Researcher: The target is a DUF6455 domain-containing protein from Hyphomicrobiales.

Target sequence: MSLKGIFTRILRHGDLFEGMVCKLGLDDRMAGLPHAAEVHRRAANRCLSCSEGDACEEWLKGSGTPDEAPGYCRNHDMLMRLKKLEDATA

Starting nanobody: QVQLAESGGGLVQPGGSLRLSCSASGGIFYLFYMGWYRQAPGKQRELVASIIDFGGYITNYADSVKGRFTISRDNVEKRVYLEMNNLKPEDTAVYYCNARRAGVDYWGQGTQVTVSS

Structure prediction before any mutation:
Amino acid sequence: MSLKGIFTRILRHGDLFEGMVCKLGLDDRMAGLPHAAEVHRRAANRCLSCSEGDACEEWLKGSGTPDEAPGYCRNHDMLMRLKKLEDATA
Amino acid sequence: QVQLAESGGGLVQPGGSLRLSCSASGGIFYLFYMGWYRQAPGKQRELVASIIDFGGYITNYADSVKGRFTISRDNVEKRVYLEMNNLKPEDTAVYYCNARRAGVDYWGQGTQVTVSS
């Protein structure tokens, strides 16, 4: 894989991760975390090791506002914990 | 809503240096992609430099600025910088800060850089 190909792949996975956070409505919750930059870096590493990019892209194209991240997502548990905390504080 | 604000533009002589700064705000959590574009009158907006922080830092530069310009970022302050050295008249343009969130590009208002004797 060329260096340009690696750059494009990393850009794609960054788009997918941020898209998922947005679609789940977790932008503000992620921004408010203690050590948010470290949380994002760890989440990015999980996402870059993920082989389900095509499924993730199709999930993002779906209509509506889903309540749950896909089960295959390596960030599923972290995102659902944030979602659950938001519901409890509402 | 990502909001970007540039600063550091101005008038400089050929061979001179400028440092552009861009701050990001608007309730954002993390911007993995940030970059600088420029647009000269009558030309299309072109990439100058980009920096990605997603599992590691990766930088990219237009061929015309390699070795002269350096992009860097400060994730704590949510800023991106462009250090421009050995400036040439061809670098004259409006420089725009760019960020990407969920596949959507956001732009600052632009800052004018003029390289003229």
């Amino acid at each position: 894989m060329s260096l340009k190909g690696i750059f494009t792949r990393i850009l794609r996975h960054g788009d997918l991760f941020e898209g998922m956070v947005c679609k789940l409505g977790l932008d503000d919750r992620m921004a408010g975390l203690p050590h948010a930059a470290e949380v994002h870096r760890r989440a990015a590493n999980r996402c870059l090791s993920c082989s389900e990019g095509d499924a993730c892209e199709e999930w993002l194209k779906g209509s509506g506002t889903p309540d749950e991240a896909p089960g295959y997502c390596r960030n599923h548990d972290m995102l659902m914990r944030l979602k659950k905390l938001e519901d409890a504080t509402a | 809503q990502v909001q970007l604000a540039e600063s550091g533009g101005g008038l400089v002589q050929p061979g001179g240096s400028l440092r552009l700064s861009c701050s990001a705000s608007g309730g954002i959590f993390y911007l993995f992609y940030m970059g600088w574009y420029r647009q000269a009158p009558g030309k299309q907006r072109e990439l100058v430099a980009s920096i990605i922080d997603f599992g590691g830092y990766i930088t990219n530069y237009a061929d015309s600025v390699k070795g002269r310009f350096t992009i860097s970022r400060d994730n704590v302050e949510k800023r991106v910088y462009l250090e421009m050295n050995n400036l040439k008249p061809e670098d004259t343009a409006v420089y725009y800060c760019n960020a990407r969130r969920a596949g959507v590009d956001y732009w600052g208002q632009g800052t004018q850089v003029t390289v003229s004797s």

Modeller: Every structure and effect on binding here is a computed prediction, not a measurement.

Researcher: Numbering sequentially along each chain, the nanobody's F54 in CDR2 lies against target I10, H13, G14, F17, A44, C47 and L48. What does F54G do?

Modeller: It is predicted to diminish binding, so the starting design remains our reference. No reliable pose emerges, possibly because removing the ring leaves a largely hydrophobic patch uncovered in this design.

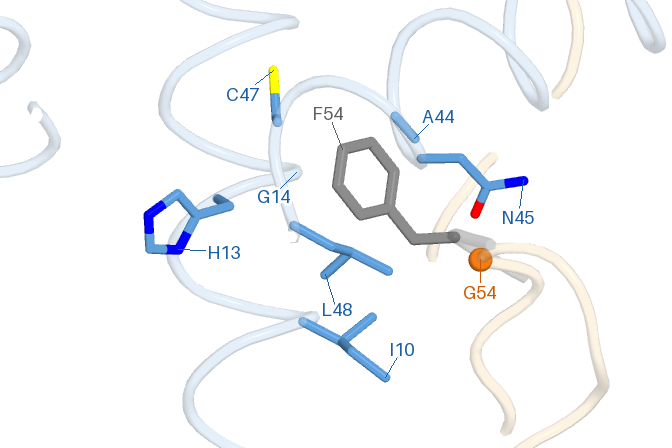
F54G beside target I10, A44 and L48, with the old side chain gray, the new residue orange and the target blue. Throughout, dashed lines are the polar contacts of just the one model drawn; the text counts only contacts that most of the models share.

Researcher: In CDR1, F29 touches target V21, D27, M30, A31 and H40, while F32 meets target L11, G14 and E18. How about F29T/F32W?

Modeller: That scores below the reference. Threonine retains only target A31, while tryptophan adds target I10 and H40 but loses a backbone hydrogen bond to E18. The added contacts may not make up for those losses.

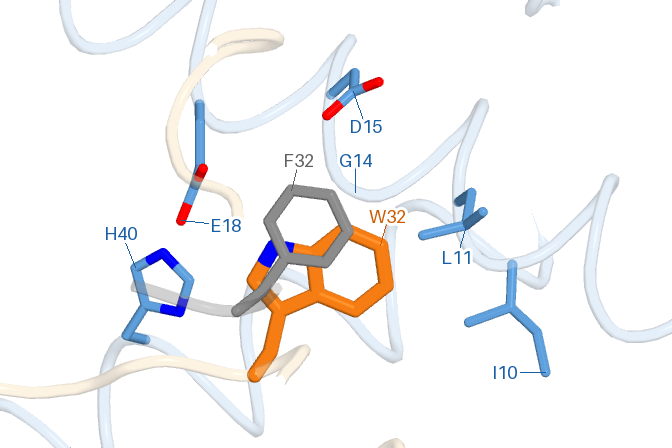
F32W near target I10, L11, E18 and H40.

Researcher: Binder G55 grazes target A44, N45 and L48, and R100 in CDR3 forms a salt bridge with target D15. What follows from G55Q/R100I?

Modeller: It scores far below the reference, with no dependable pose. Isoleucine cannot pair with a charge, and glutamine may crowd the loop, but this step cannot separate the two.

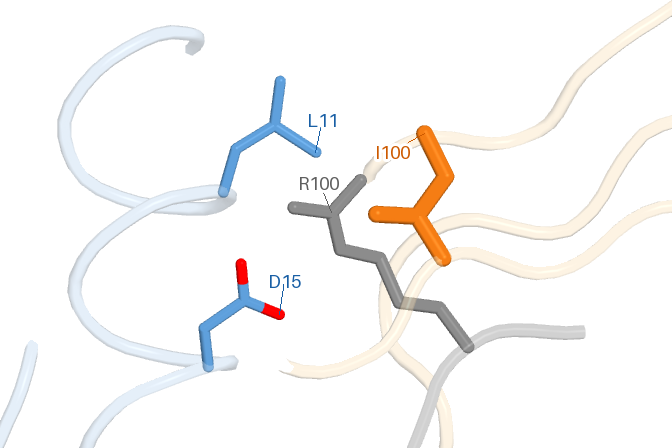
R100I beside target L11 and D15.

Researcher: And R100W alone, changing that same partner of target D15?

Modeller: It is predicted to diminish binding sharply, and the nanobody's placement becomes uncertain. Aromatic bulk seems a poor substitute for a flexible, positive side chain facing an aspartate.

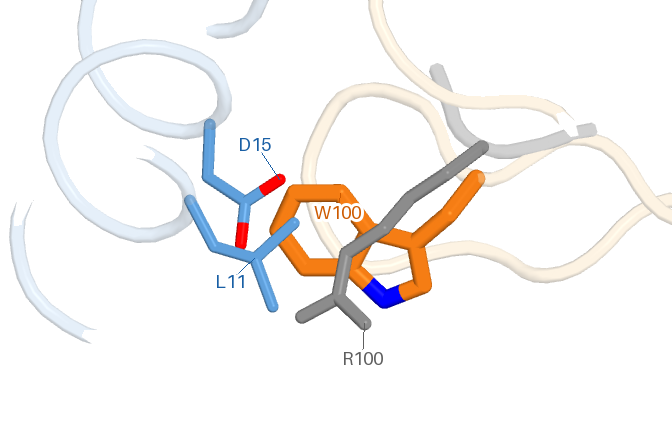
R100W laid onto the earlier pose, near target L11 and D15.

Researcher: Binder Y33 rests on target L11, and binder A102 touches target E18 and hydrogen-bonds to it through the backbone. What about Y33Q/A102S?

Modeller: The pair falls far below the reference and has no convincing pose. Both replacements increase polarity, which might weaken the packing, though either could be responsible.

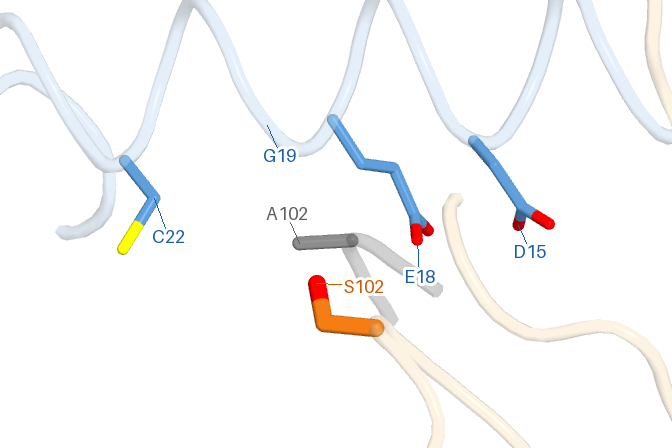
A102S among target D15, E18, G19 and C22.

Researcher: Take Y30R/I52T/D53A/R101M. Binder Y30 touches target H40, binder I52 touches target F7 and L11, and binder D53 and R101 form salt bridges with target R41 and D27, respectively.

Modeller: This step is predicted to diminish binding greatly. No trustworthy pose remains. Removing the charged partners while making a hydrophobic contact more polar offers several plausible causes.

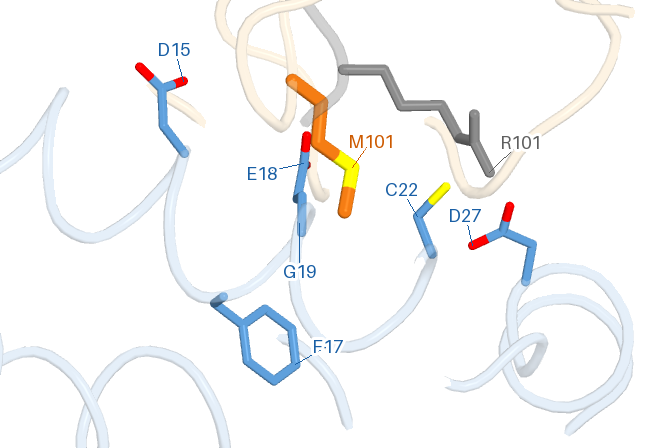
R101M overlaid on the earlier pose, near target E18, C22 and D27.

Researcher: What of F32H/I52G/D53T/F54Y? The old residues meet target E18, F7, R41 and L48, respectively, among others.

Modeller: It scores far below the reference, and its contacts cannot be assigned reliably. Glycine removes a hydrophobic side chain, threonine removes a charge, and both rings become more polar, so the cost may be shared.

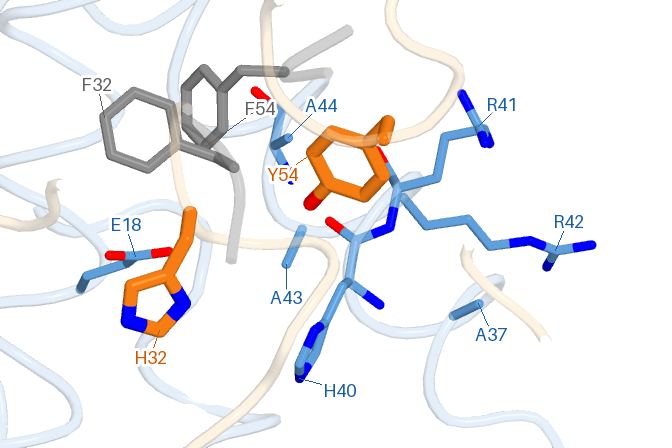
F54Y and F32H laid onto the earlier pose, with target E18, H40, R41 and A44.

Researcher: And F29Y/I52L/D53Q/A102R, at positions whose respective target partners include M30, F7, R41 and E18?

Modeller: The combination is predicted to diminish binding severely, leaving the pose unresolved. Glutamine cannot keep the salt bridge to target R41, and arginine may be too large for the alanine's place, but neither effect is isolated.

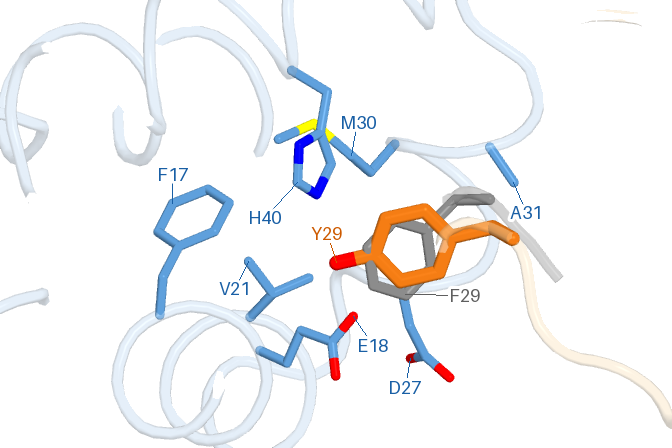
F29Y near target V21, D27, M30 and H40.

Researcher: Consider F29S/Y33L/I52L/R101Y. The old residues meet, in order, the target's patch around M30 and H40, its L11, its F7 and L11, and its D27.

Modeller: This scores above the reference and takes its place, carrying all four replacements forward. Binder S29 touches target A36 and hydrogen-bonds to H40, which also gains a backbone hydrogen bond with binder Y30. Binder L33 covers target F7 and L11, and binder L52 meets target F7 and I10. Binder Y101 trades the salt bridge for a hydrogen bond to target D27 and lies against E18 and C22.

Elsewhere, binder F32 leaves target L11 and gains H40 and R41, while binder R100 loses packing against target D15 but keeps the salt bridge. The new hydrogen bonds and leucine contacts may outweigh the losses, though no single replacement can take the credit.

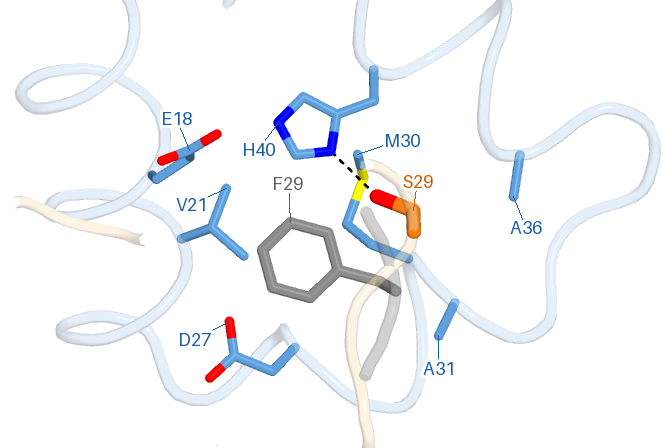
F29S beside target M30, A36 and H40.

Researcher: Binder F54 now touches target I10, A44, N45 and L48, and binder R100 still pairs with target D15. How does F54T/R100N fare?

Modeller: It lands far below the new reference, without a credible pose. Asparagine is short and neutral, so losing the salt bridge is a likely contributor. The threonine's share is unclear.

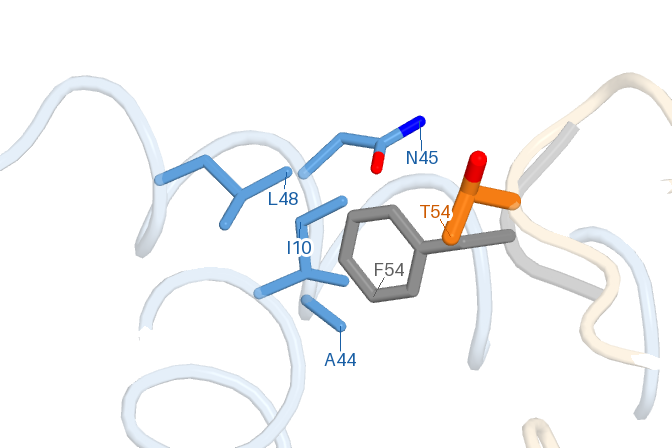
F54T facing target I10, A44, N45 and L48.

Researcher: What about F54L alone, against that same patch?

Modeller: It is predicted to diminish binding steeply, and no placement is reliable. Being hydrophobic is apparently not enough here. A branched side chain may fit poorly where a flat ring sits.

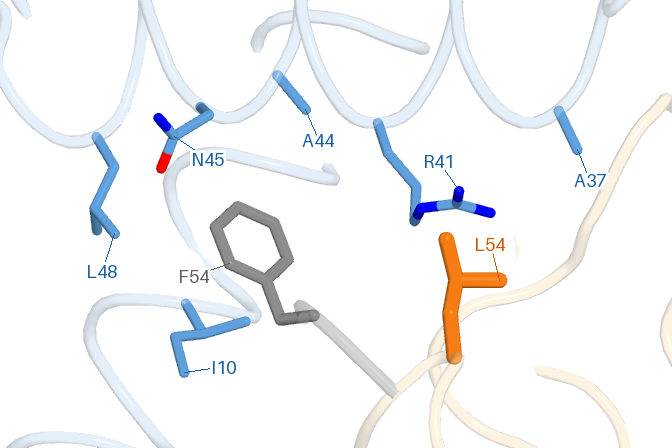
F54L superimposed on the earlier pose, near target I10, A44 and L48.

Researcher: Binder L52 sits against target F7 and I10. What happens with L52N?

Modeller: That scores far below the reference. Asparagine only brushes target I10, and binder S29 and Y30 lose their hydrogen bonds to target H40. A polar amide probably suits this oily patch badly, and loosening it seems to unsettle CDR1 too.

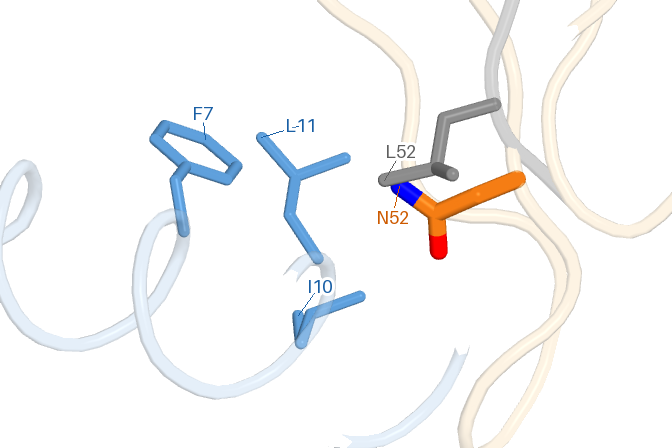
L52N beside target F7, I10 and L11.

Researcher: And F54G/G103A? Binder F54 covers the target patch around A44 and L48, while G103 in CDR3 has a backbone hydrogen bond to target D15.

Modeller: Together they are predicted to boost binding, and both enter the reference. Binder A103 keeps the hydrogen bond and adds packing against target D15. Binder G54 hardly reaches target I10, and binder F32 loses contact with target E18.

Alanine may steady CDR3, while glycine may let CDR2 settle in a way leucine cannot. Since F54G alone scores below the starting design, its effect could depend on G103A, on the replacements already adopted, or on both.

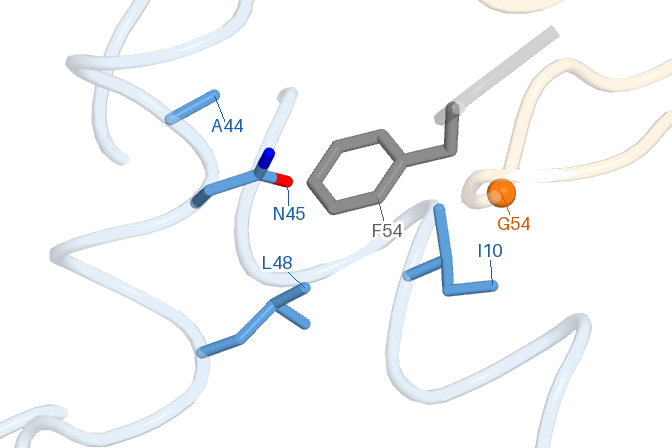
F54G near target I10, A44, N45 and L48.

Researcher: Binder S29 touches target M30, A36 and H40, hydrogen-bonding to the histidine. Binder Y101 touches target E18 and C22 and hydrogen-bonds to D27. What does S29Y/Y101D do?

Modeller: It drops far below the reference, with no clear pose. Tyrosine may overfill the serine's space, and aspartate would probably be repelled by target E18 and D27.

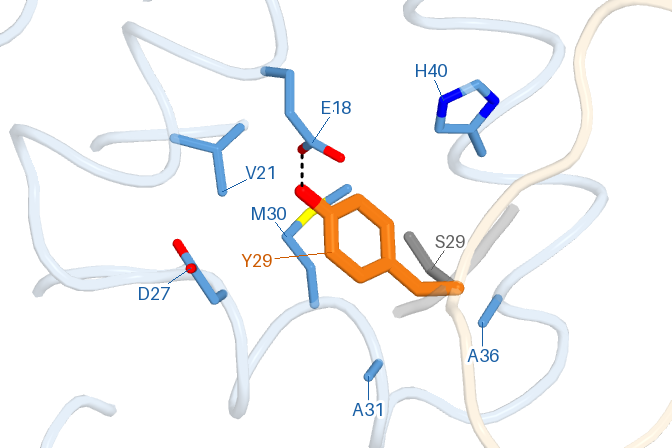
S29Y among target D27, M30, A36 and H40.

Researcher: Binder F32 now contacts target G14, H40, R41 and A44. How about F32L?

Modeller: It scores above the reference and is carried forward. Leucine rests only on target A44, so the contacts do not explain the gain. Perhaps a smaller hydrophobic residue lets its neighbours sit more comfortably.

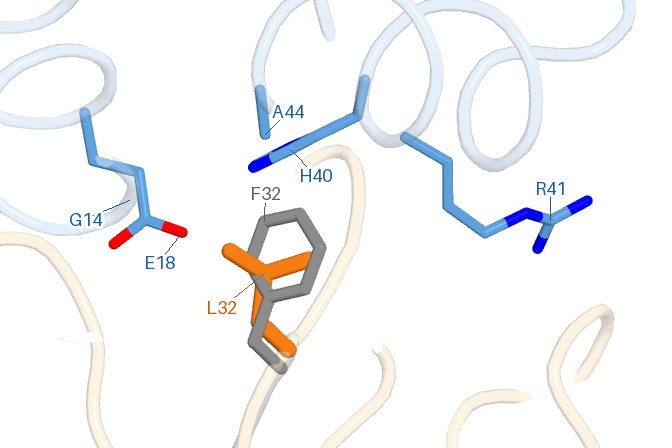
F32L beside target G14, H40, R41 and A44.

Researcher: Consider I28L/L33K/R100M/Y101F. Binder I28 skims target A31, and binder L33 covers target F7 and L11. Binder R100 meets target L11 and D15, while binder Y101 meets target E18, C22, D27 and H40.

Modeller: This step is predicted to diminish binding heavily and gives no dependable pose. It puts a charge by a hydrophobic patch, removes the charge facing target D15 and deletes the hydroxyl available to target D27. Any of these could matter.

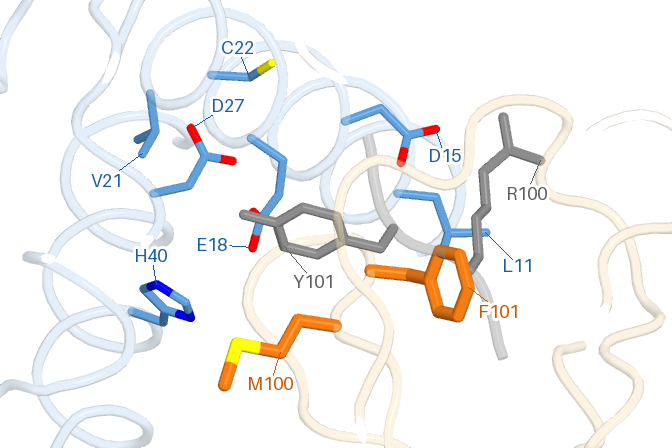
Y101F and R100M near target L11, D15, E18 and D27.

Researcher: What about S29F, restoring the original ring where serine meets target M30, A36 and H40?

Modeller: It scores far below the reference. The ring touches those residues plus target A31, but neither it nor binder Y30 hydrogen-bonds to target H40. Binder Y30 also loses target R41, binder L32 shifts from target A44 to G14, and binder I58 gains target F7. The extra bulk seems to displace CDR1, at the expense of more useful polar contacts.

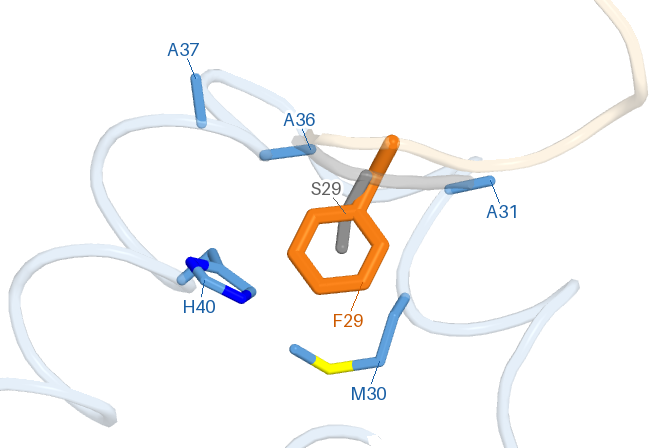
S29F against target M30, A31, A36 and H40.

Researcher: Which design is best overall?

Modeller: The one carrying F29S/F32L/Y33L/I52L/F54G/R101Y/G103A. It scores far above the start and has a confidently predicted interface.

Final sequence: QVQLAESGGGLVQPGGSLRLSCSASGGISYLLLMGWYRQAPGKQRELVASILDGGGYITNYADSVKGRFTISRDNVEKRVYLEMNNLKPEDTAVYYCNARYAAVDYWGQGTQVTVSS

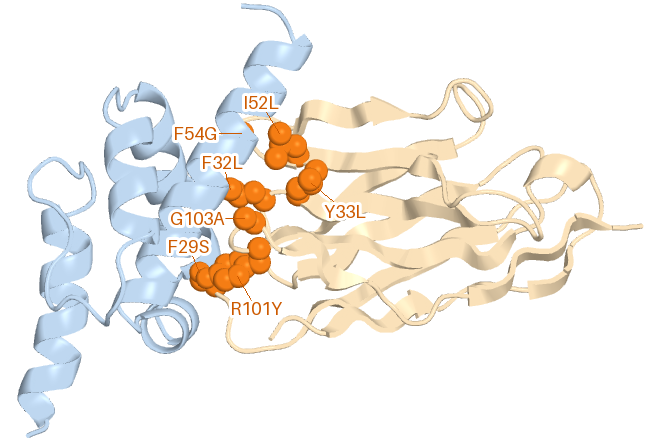
The whole final complex, with the target pale blue, the binder pale orange and side chains that differ from the start as orange spheres.

Researcher: What does this target want from a binder?

Modeller: The predictions favor hydrophobic cover for target F7, I10 and L11, supplied by binder L33 and L52. They also favor keeping complementary charges, with binder R100 facing target D15 and binder D53 facing target R41, although D53 is never changed alone.

Around target H40, the favored arrangement is a small hydrogen-bonding serine at binder position 29, a backbone hydrogen bond involving Y30, and leucine rather than phenylalanine at 32. In CDR3, Y101 offers a ring for packing and a hydrogen bond to target D27, while the small A102 and A103 make backbone hydrogen bonds with target E18 and D15.

On the binder, the predictions argue against asparagine at 52, tryptophan at 100, leucine at 54, and a ring at 29 once the hydrogen bonds to target H40 are in place. Combined replacements also cast doubt on lysine at 33 and aspartate at 101. Glycine at 54 is favored only alongside other changes, so it needs judging in the design that will carry it.